# Substitutions in a nanobody paratope against a Bacillaceae HD domain-containing protein

A single arginine gave this site its character: a positive charge on a helix whose neighbours included valines, a leucine and an asparagine. The target was an HD domain-containing protein from Bacillaceae, and the binder was a nanobody. HD domains are named for conserved histidine and aspartate residues, and many are phosphohydrolases. Structures and rankings alike were computed, and no experiment stands behind either.

Target sequence: MSVIQKAISFAAKAHKNQYRKSTDIPYITHPFAVGMLLQEAKCTDAVVAAGILHDTIEDTSTTFEELTEHFGVQIANLVRVASEHDKSLPWSQRKQHTIDMLKDAN

Starting nanobody sequence: EVKLVESGGGLVQPGGSLRLSCAASGSISNYLLMGWYRQTPGKQRDLVADINSNGRIRYGDSVKGRFTISRDNTKNTVYLQMNSLKPEDTAVYYCYGLSRSAAGYWGQGTQVTVSS

This is the structural model for those sequences.
Amino acid sequence: MSVIQKAISFAAKAHKNQYRKSTDIPYITHPFAVGMLLQEAKCTDAVVAAGILHDTIEDTSTTFEELTEHFGVQIANLVRVASEHDKSLPWSQRKQHTIDMLKDAN
Amino acid sequence: EVKLVESGGGLVQPGGSLRLSCAASGSISNYLLMGWYRQTPGKQRDLVADINSNGRIRYGDSVKGRFTISRDNTKNTVYLQMNSLKPEDTAVYYCYGLSRSAAGYWGQGTQVTVSS
Repeated sequence: MSVIQKAISFAAKAHKNQYRKSTDIPYITHPFAVGMLLQEAKCTDAVVAAGILHDTIEDTSTTFEELTEHFGVQIANLVRVASEHDKSLPWSQRKQHTIDMLKDAN
Repeated sequence: EVKLVESGGGLVQPGGSLRLSCAASGSISNYLLMGWYRQTPGKQRDLVADINSNGRIRYGDSVKGRFTISRDNTKNTVYLQMNSLKPEDTAVYYCYGLSRSAAGYWGQGTQVTVSS
């Protein structure tokens, strides 16, 4: 299974019972869309996977150590760096900033 | 081309101190973060400490309060000051760098042994 496929499966399980604010839309649709935009931008598989995983540490019980075990130190640190930069922004800008940060890291 | 070179490892008694250095090729500002991981035989590499380009620092739970990470931009070097060393700190210590291009780099490792 590719690293992108593994990231999708992991994130879907991690966000299982989460929904987009005030809707019945599963939360996984957000990080999946981030991954699609990064793949369209021709980012590396590691960057695309990090985009799909970018909210798992902050919004689920997922730990950095768990991400490292499943995906390695490179992807786990890309997730952490993307998440830390995201918090300095208003909510409405966070999706685009996450994409820009991961594109620039690539 | 990218090279991280560790130094400063060795044998030390419990309660002692060591300072590790990691010299980076090129400018240290070209990294999103740099830091240290450690590994004992048969186990994965565990985070010891890192510092990102914004100066934010993270420590592993077992070293917090005893170890200090710092960087010197003029020497392109990251340091790990290890105080109050315990036998449990015995491991190979690896420098790690995540470049701004999202590539991860490891040093060769330096052995730290804490034993009487």

Numbering ran sequentially along each chain, not by an antibody scheme. The arginine was the target's Arg80. In the starting model, Asp50 in the binder's CDR2 formed a salt bridge with it. Nearby, Arg58 packed on Phe64 and Arg80 and hydrogen-bonded to Asn77, although its own positive charge lay close to that of Arg80. Leu33 in CDR1 packed on Asn77 and Val81. From CDR3, Tyr96 packed on Val73, Leu98 on Asn77 and Leu78, and Ala102 on Leu78 and Ala105. Each variant below was built on the working design, meaning the best-ranked one so far.

## 1. D50G + R58S + Y96M

This variant removed the Asp50 carboxylate that paired with the target's Arg80, shortened Arg58, which touched Phe64, Asn77 and Arg80, and exchanged the Tyr96 ring on Val73 for a flexible methionine. It ranked far lower than the working design, which was kept. The model found no reliable placement for the variant, so no new contacts could be read. Loss of the negative charge facing Arg80 was a likely contributor, though the three substitutions were not separated.

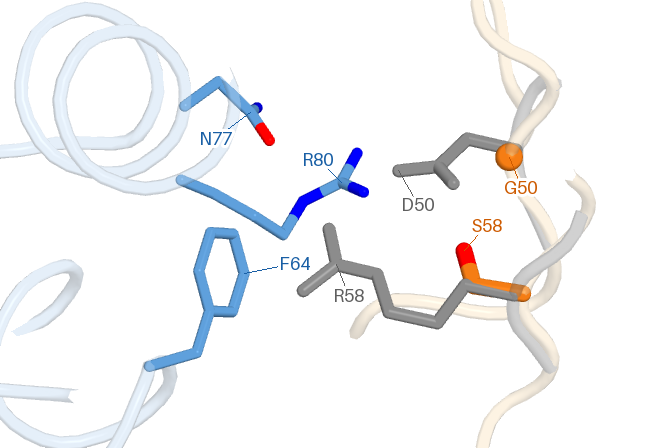
R58S and D50G, with the old side chains in gray, the new ones in orange and target residues Phe64, Asn77 and Arg80 in blue, laid onto the earlier design's pose. Each close-up shows one of several predicted models, with close polar atoms joined by dashes; the text goes by what most predictions agree on, which may be fewer bonds.

## 2. L33V + R58S + L98E

Here Leu33, which packed on the target's Asn77 and Val81, became the shorter valine. Arg58 again became serine, and Leu98, which packed on Asn77 and Leu78, became glutamate. The combination was predicted to be strongly deleterious, and the working design stayed in place. Its binding mode could not be predicted with confidence. A plausible reason is that L98E set a charged group where a nonpolar side chain had covered Leu78.

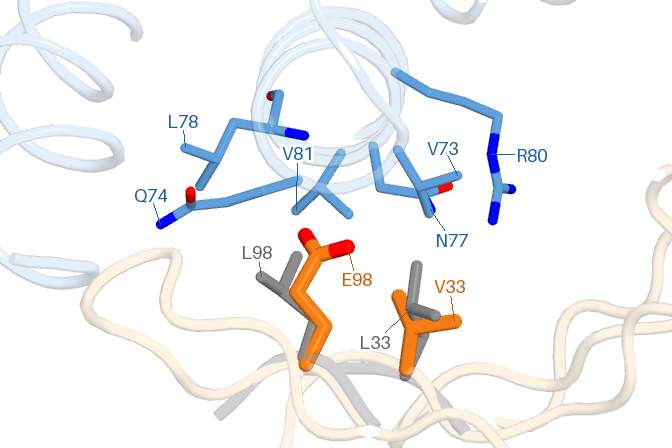
L98E and L33V beside target residues Val73, Gln74, Asn77, Leu78, Arg80 and Val81, laid onto the earlier design's pose.

## 3. D50S + Y96F + G104V

Serine replaced Asp50, the salt-bridge partner of the target's Arg80. Phenylalanine replaced Tyr96, keeping the ring that packed on Val73 but dropping its hydroxyl. Valine replaced Gly104, a CDR3 residue that only grazed Gln74. The variant ranked far lower and was not carried forward. No trustworthy complex emerged. Serine is polar but uncharged, so the missing attraction to Arg80 may again have mattered; the contacts gave no clear case against the other two changes.

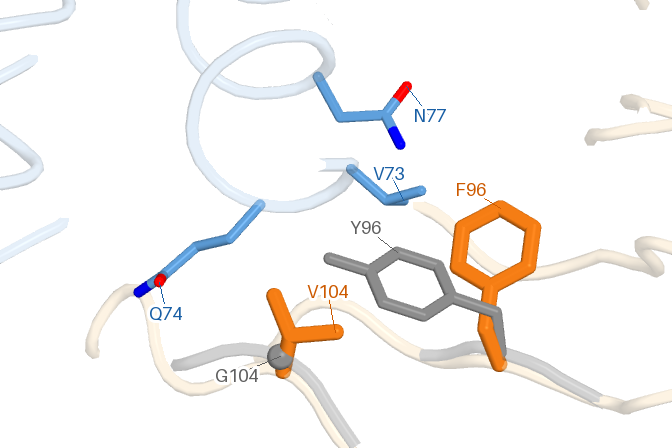
G104V and Y96F beside target residues Val73, Gln74 and Asn77, laid onto the earlier design's pose.

## 4. R58F + L98W + A102F

Three aromatic residues entered together. R58F replaced the side chain touching the target's Phe64, Asn77 and Arg80, and L98W enlarged the one on Asn77 and Leu78. A102F enlarged a small residue that packed on Leu78 and Ala105 and whose backbone hydrogen-bonded to Gln74 and Ala105. Predicted to be strongly deleterious, the variant left the working design unchanged. The interface could not be modelled reliably. The bulk of tryptophan at 98 may have been hard to accommodate, but its share cannot be isolated.

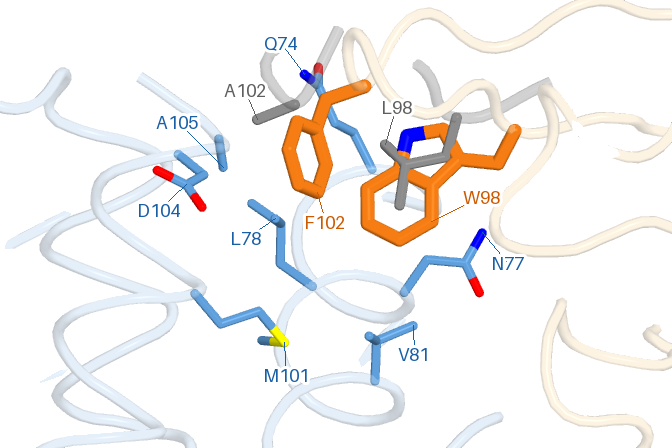
A102F and L98W beside target residues Gln74, Asn77, Leu78, Val81, Met101, Asp104 and Ala105.

## 5. L33R + R100H + A103V

In CDR1, Leu33 packed on the target's Asn77 and Val81, and arginine took its place. In CDR3, Arg100 lay at the fringe of Asp104, Ala105 and Asn106 and became histidine, while Ala103, marginally near Gln74, became valine. This variant ranked far below the working design, which was retained. Its pose was too uncertain to interpret. Exchanging a nonpolar side chain for a charged one against Val81 offers a reasonable, unproven explanation.

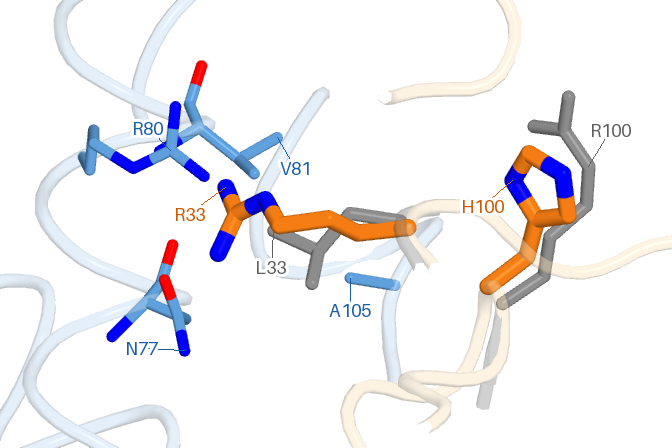
L33R and R100H beside target residues Asn77, Arg80, Val81 and Ala105, laid onto the earlier design's pose.

## 6. R58E + A102L + G104L

R58E reversed the charge of the residue near the target's Arg80. A102L enlarged the small side chain on Leu78 and Ala105, and G104L gave a side chain to the glycine at the edge of Gln74. The prediction was again strongly deleterious, and the working design stood. No dependable arrangement of the two chains was obtained. A negative charge near Arg80 might have been expected to help, so the contacts did not explain this result.

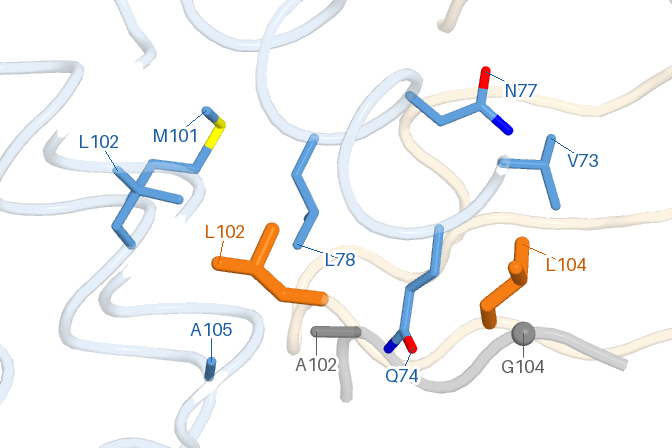
A102L and G104L beside target residues Val73, Gln74, Asn77, Leu78, Met101, Leu102 and Ala105.

## 7. N52M + S101N + G104D

Asn52 in CDR2 hydrogen-bonded to the target's Glu84 and was replaced by methionine. In CDR3, Ser101 shared a backbone-to-backbone hydrogen bond with Ala105 and became asparagine, while Gly104, slightly in contact with Gln74, became aspartate. The variant ranked higher by a plain margin and became the working design. Met52 packed on Arg80, Val81 and Glu84, Asp104 packed on Gln74, and the unchanged Leu32 gained packing on Val81. Asn101 kept only slight contact with Asp104 and Asn106 of the target. The added nonpolar surface of Met52 near Val81 probably helped, though the gain belonged to the trio.

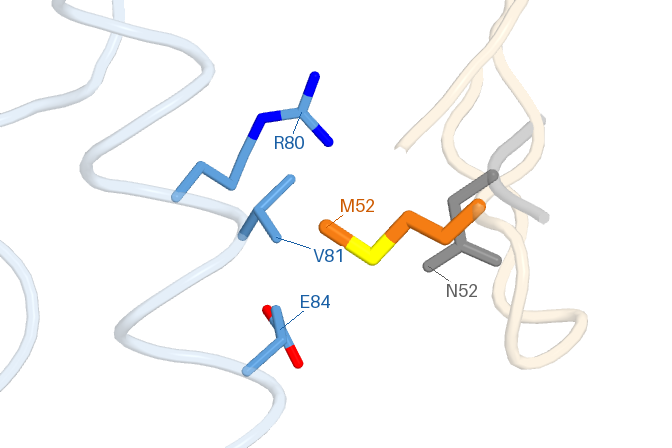
N52M beside target residues Arg80, Val81 and Glu84.

## 8. D50N + S53E + D104S

Asparagine took the place of Asp50, the partner of the target's Arg80. Ser53, at the margin of His85, became glutamate, and Asp104, which packed on Gln74, became serine. The variant ranked far lower, so the working design was kept. Asn50 hydrogen-bonded to both Asn77 and Arg80, Leu33 regained packing on Val81, and Leu47 reached Phe64. Ser104, however, made only slight contact with Gln74. The likely weakness was that neutral Asn50 could not supply the charge attraction of a salt bridge.

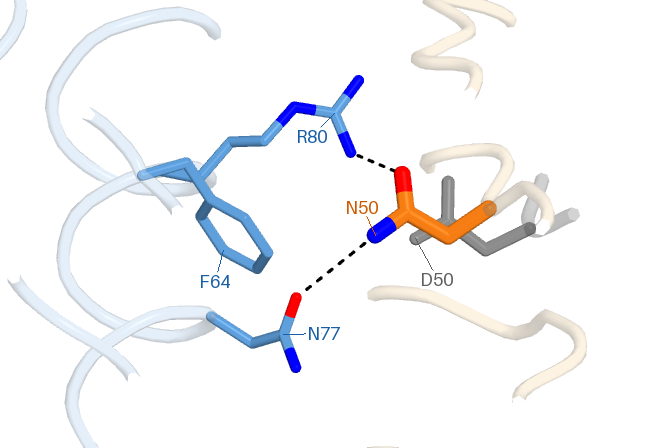
D50N beside target residues Phe64, Asn77 and Arg80.

## 9. D50H + L98K + D104Y

Histidine replaced the aspartate paired with the target's Arg80, lysine replaced the leucine on Asn77 and Leu78, and tyrosine replaced the aspartate packed on Gln74. Together these were predicted to be strongly deleterious, and the variant was set aside. The model could not settle on a credible binding mode. One probable cause was the lysine charge placed where Leu98 had offered a nonpolar surface to Leu78, but the loss of two acidic residues could not be separated from it.

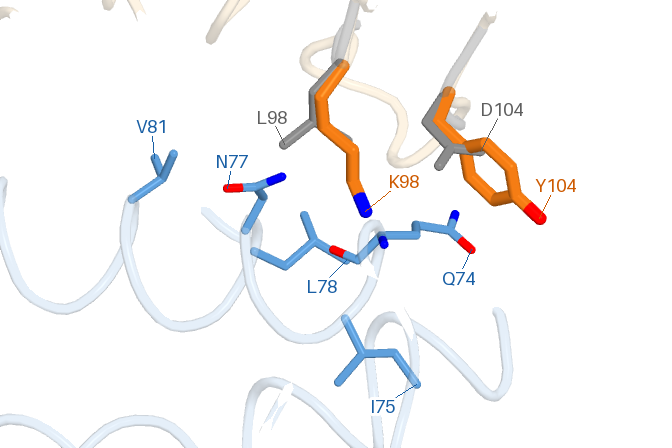
L98K and D104Y beside target residues Gln74, Ile75, Asn77, Leu78 and Val81, laid onto the earlier design's pose.

## 10. N54V + L98F + D104Q

Asn54 in CDR2, by now only marginally near the target's His85, became valine. Leu98, on Asn77 and Leu78, became phenylalanine, and Asp104, on Gln74, became its uncharged relative glutamine. The variant fell far below the working design, which remained in use. Its predicted complex was too uncertain to yield contacts. Phenylalanine is nonpolar, as leucine is, so lost hydrophobicity at 98 is an unlikely cause, and the result stayed unexplained.

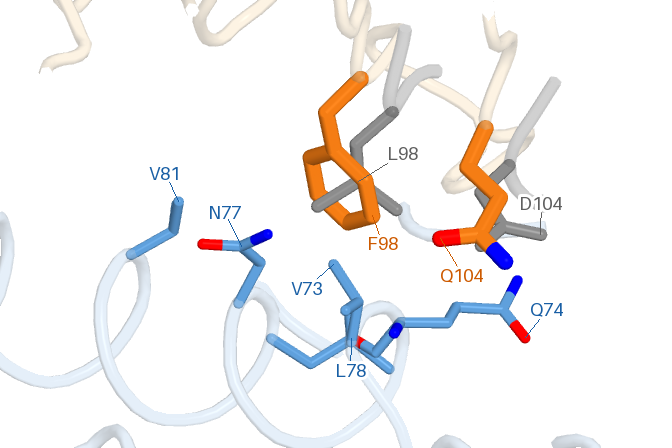
L98F and D104Q beside target residues Val73, Gln74, Asn77, Leu78 and Val81.

## 11. Y96S + L98N + N101G

All three substitutions lay in CDR3. Tyr96 packed on the target's Val73 and became serine; Leu98 packed on Asn77 and Leu78 and became asparagine; Asn101, close to Asp104 and Asn106 without firm contact, became glycine. The variant was predicted to be strongly deleterious and was dropped. No convincing interface was recovered. Small or polar replacements probably offered too little nonpolar surface to Val73 and Leu78.

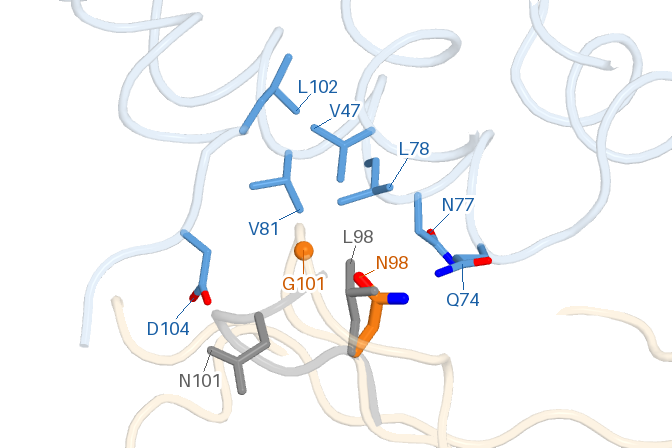
N101G and L98N beside target residues Val47, Gln74, Asn77, Leu78, Val81, Leu102 and Asp104, laid onto the earlier design's pose.

## 12. L33I + S53A + A102Y

Leu33, which packed on the target's Asn77 in the working design, became isoleucine. Ser53, near His85, became alanine. Ala102, which packed on Leu78 and hydrogen-bonded to Gln74 through its backbone, became tyrosine. The variant ranked plainly higher and was carried forward. Ile33 packed on Asn77 and Val81, while Ala53 made no steady contact. Tyr102 packed on Val47 as well as Leu78, and its backbone hydrogen bond persisted. The larger aromatic side chain likely contributed by covering more nonpolar surface, although no variant tested it alone.

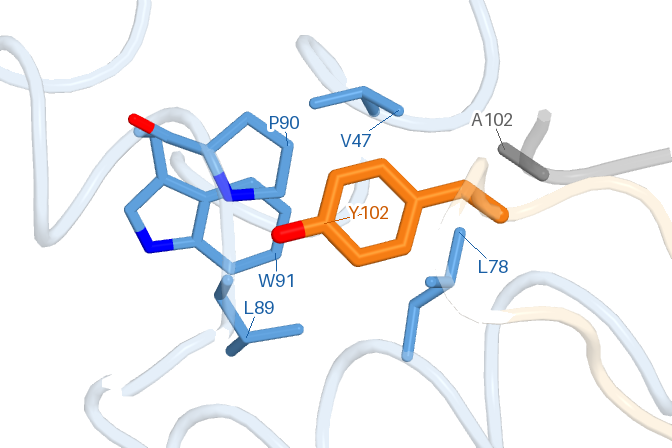
A102Y beside target residues Val47, Leu78, Leu89, Pro90 and Trp91.

## 13. L32M + I33S + M52T

These substitutions fell on three neighbours of the target's Val81. Leu32 packed on it, Ile33 packed on it and on Asn77, and Met52 packed on it together with Arg80 and Glu84. Methionine, serine and threonine replaced them in turn. The variant ranked far lower, and the working design was retained. Its pose could not be trusted. Serine and threonine are more polar than the residues they replaced, which probably weakened the nonpolar cover over Val81.

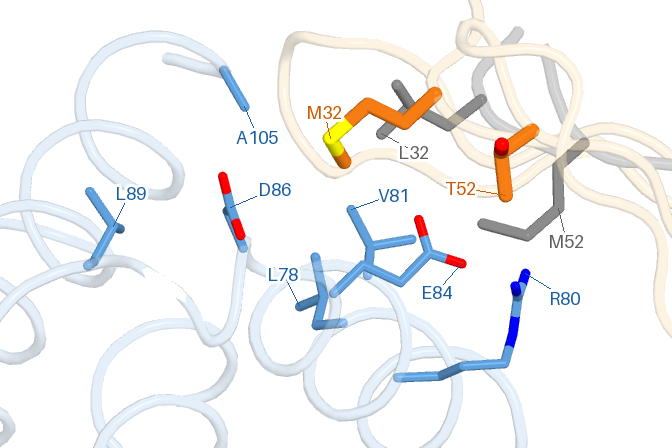
L32M and M52T beside target residues Leu78, Arg80, Val81, Glu84, Asp86, Leu89 and Ala105.

## 14. D50P + R58N + L98F

Proline replaced Asp50, removing the salt-bridge partner of the target's Arg80. Asparagine replaced Arg58, which touched Phe64, Asn77 and Arg80, and phenylalanine replaced Leu98 on Asn77 and Leu78. The prediction was strongly deleterious, and the working design did not change. The two chains could not be placed together with confidence. Proline carries no charge to answer Arg80, a likely but unisolated part of the loss.

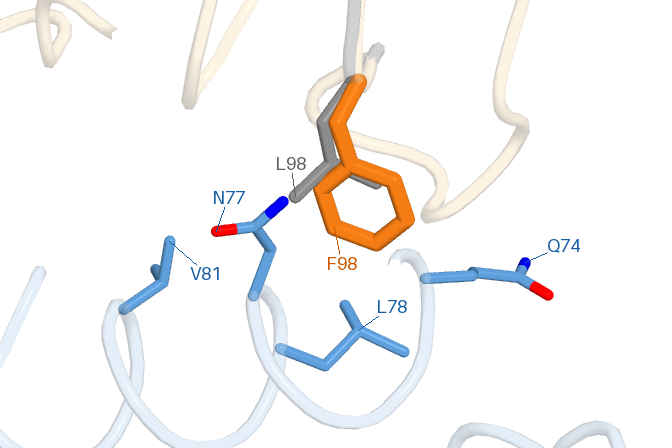
L98F beside target residues Gln74, Asn77, Leu78 and Val81, laid onto the earlier design's pose.

## 15. R58Y + A103N + D104L

Tyrosine replaced Arg58, which packed on the target's Phe64 and Arg80 and hydrogen-bonded to Asn77. Asparagine replaced Ala103, at the edge of Gln74, and leucine replaced Asp104, packed on that same glutamine. The variant ranked far lower and was not adopted. Tyr58 hydrogen-bonded to Glu65, Leu104 packed on Val73 and Gln74, and Leu47 reached Phe64. Asn103 made no steady contact, Tyr37 lost its hydrogen bond to Asn77, and Met52 lost its packing on Arg80. The new nonpolar contacts apparently did not repay the lost polar ones.

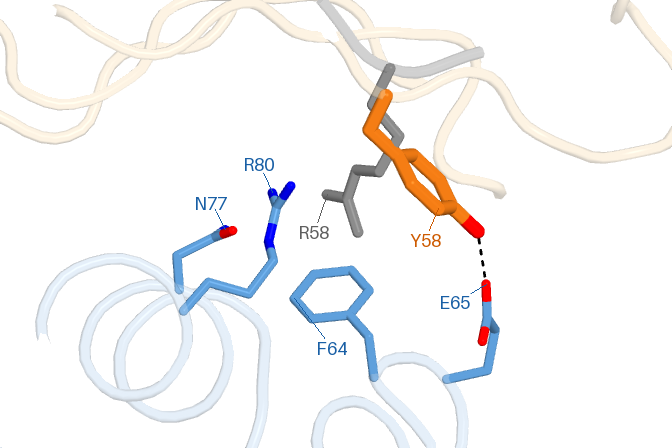
R58Y beside target residues Phe64, Glu65, Asn77 and Arg80.

## 16. L98Y + Y102I + D104L

Leu98, on the target's Asn77 and Leu78, became tyrosine. Tyr102, which packed on Val47 and Leu78 while its backbone hydrogen-bonded to Gln74, became isoleucine. Asp104, on Gln74, became leucine. Predicted to be strongly deleterious, the variant was discarded. No reliable contacts could be assigned. Isoleucine is nonpolar but smaller than tyrosine and has no ring, so reduced cover over Val47 and Leu78 may have played a part.

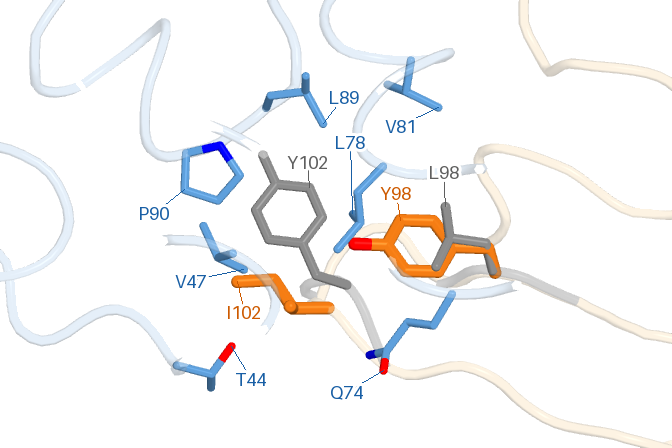
Y102I and L98Y beside target residues Thr44, Val47, Gln74, Leu78, Val81, Leu89 and Pro90, laid onto the earlier design's pose.

## 17. I33L + R56H + R58Y

Ile33, on the target's Asn77 and Val81, returned to leucine. Arg56 in CDR2 formed a salt bridge with Glu84 and became histidine. Arg58, which touched Phe64, Asn77 and Arg80, became tyrosine. The variant ranked plainly higher and became the working design. Leu33 packed on Val81, His56 packed on Glu84, and Tyr58 made slight contact with Glu65 and Arg80, while Leu47 gained packing on Phe64. Removing the positive charge of Arg58 from beside Arg80 may have eased repulsion, but the three changes were never separated.

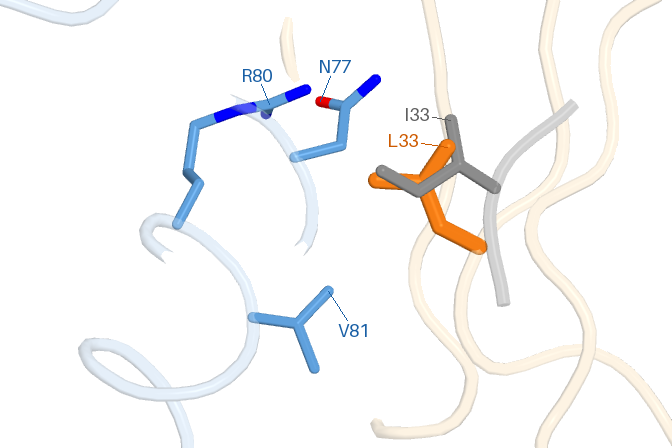
I33L beside target residues Asn77, Arg80 and Val81.

## 18. L32W + Y102R + D104S

Leu32 packed on the target's Val81 and became tryptophan. Tyr102 packed on Val47, Leu78, Leu102 and Ala105, with its side chain hydrogen-bonded to the backbone of Met101 and Leu102, and became arginine. The binder's Asp104, on Gln74, became serine. The variant ranked lower by a plain margin, and the working design was kept. Trp32 packed on Val81 and Met101. Arg102 kept Val47, Leu78 and its hydrogen bonds, adding Lys103 and the target's Asp104. Ser104 only brushed Gln74, and Met52 lost Val81. Like charges on Arg102 and Lys103 may have been unfavourable.

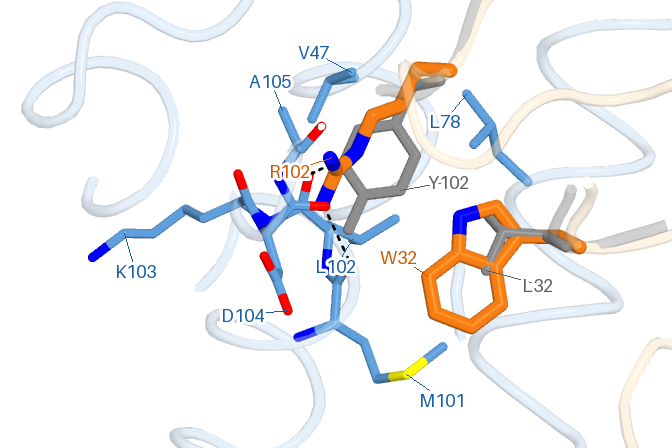
Y102R and L32W beside target residues Val47, Leu78, Met101, Leu102, Lys103, Asp104 and Ala105.

## 19. M52H + N101W + D104L

Met52, which packed on the target's Arg80, Val81 and Glu84, became histidine. Asn101, slightly in contact with Ala105 and Asn106, became tryptophan, and the binder's Asp104, on Gln74, became leucine. The variant was predicted to be strongly deleterious, so the working design was unchanged. Its binding mode remained unresolved. Histidine is more polar than methionine and probably suited Val81 less well, though either CDR3 change could also have contributed.

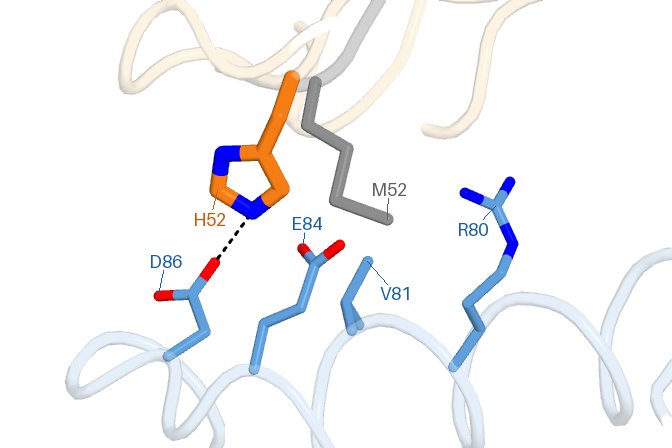
M52H beside target residues Arg80, Val81, Glu84 and Asp86.

## The best-ranked design

The variant from trial 17 finished as the overall best, ranking far above the starting design, with a confidently predicted interface. It differed from the start by N52M + S53A + R56H + R58Y + S101N + A102Y + G104D.

Best-ranked nanobody sequence: EVKLVESGGGLVQPGGSLRLSCAASGSISNYLLMGWYRQTPGKQRDLVADIMANGHIYYGDSVKGRFTISRDNTKNTVYLQMNSLKPEDTAVYYCYGLSRNYADYWGQGTQVTVSS

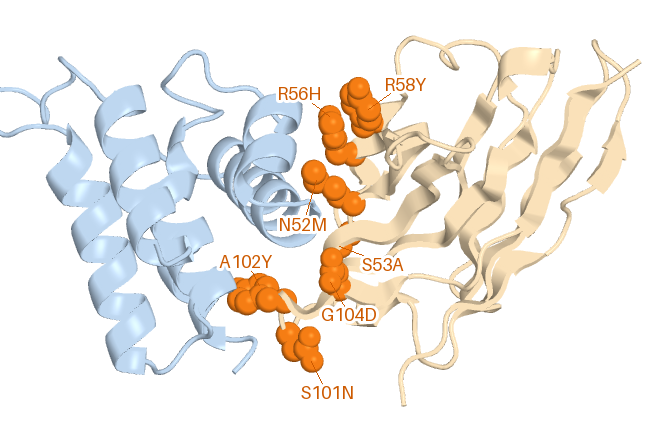
The whole final complex, with the target in pale blue, the binder in pale orange and the side chains that differ from the start as orange spheres.

## What this target wants from a binder

The predictions favored an acidic residue facing the target's Arg80. Asp50 filled that role, and every variant that replaced it, whether with glycine, serine, asparagine, histidine or proline, ranked far lower, always alongside other changes.

Around Val81, they favored nonpolar side chains: leucine at 32, leucine or isoleucine at 33, and methionine at 52. Variants with serine or arginine at 33, or threonine or histidine at 52, ranked far lower. So did the one with valine at 33, so being nonpolar may not have been enough.

Over Leu78, Leu98 was best left alone. Charged, polar and aromatic replacements all appeared in variants that ranked far lower. Tyr96, against Val73, had a similar history with methionine, phenylalanine and serine. Tyrosine at 102 suited Val47 and Leu78, whereas variants with phenylalanine, leucine, isoleucine or arginine there ranked lower. Asp104 was favored beside Gln74, and no variant that replaced it ranked higher.

Position 58 calls for more caution. Tyrosine appeared in one variant that ranked far lower and in one that ranked higher, so its effect depended on its companions or was small beside theirs. Overall, the predictions favored keeping the charge opposite Arg80 and the nonpolar cover over Val73, Leu78 and Val81, and avoiding charged or strongly polar side chains against those three. Because substitutions always came in threes, each of these preferences remains an inference.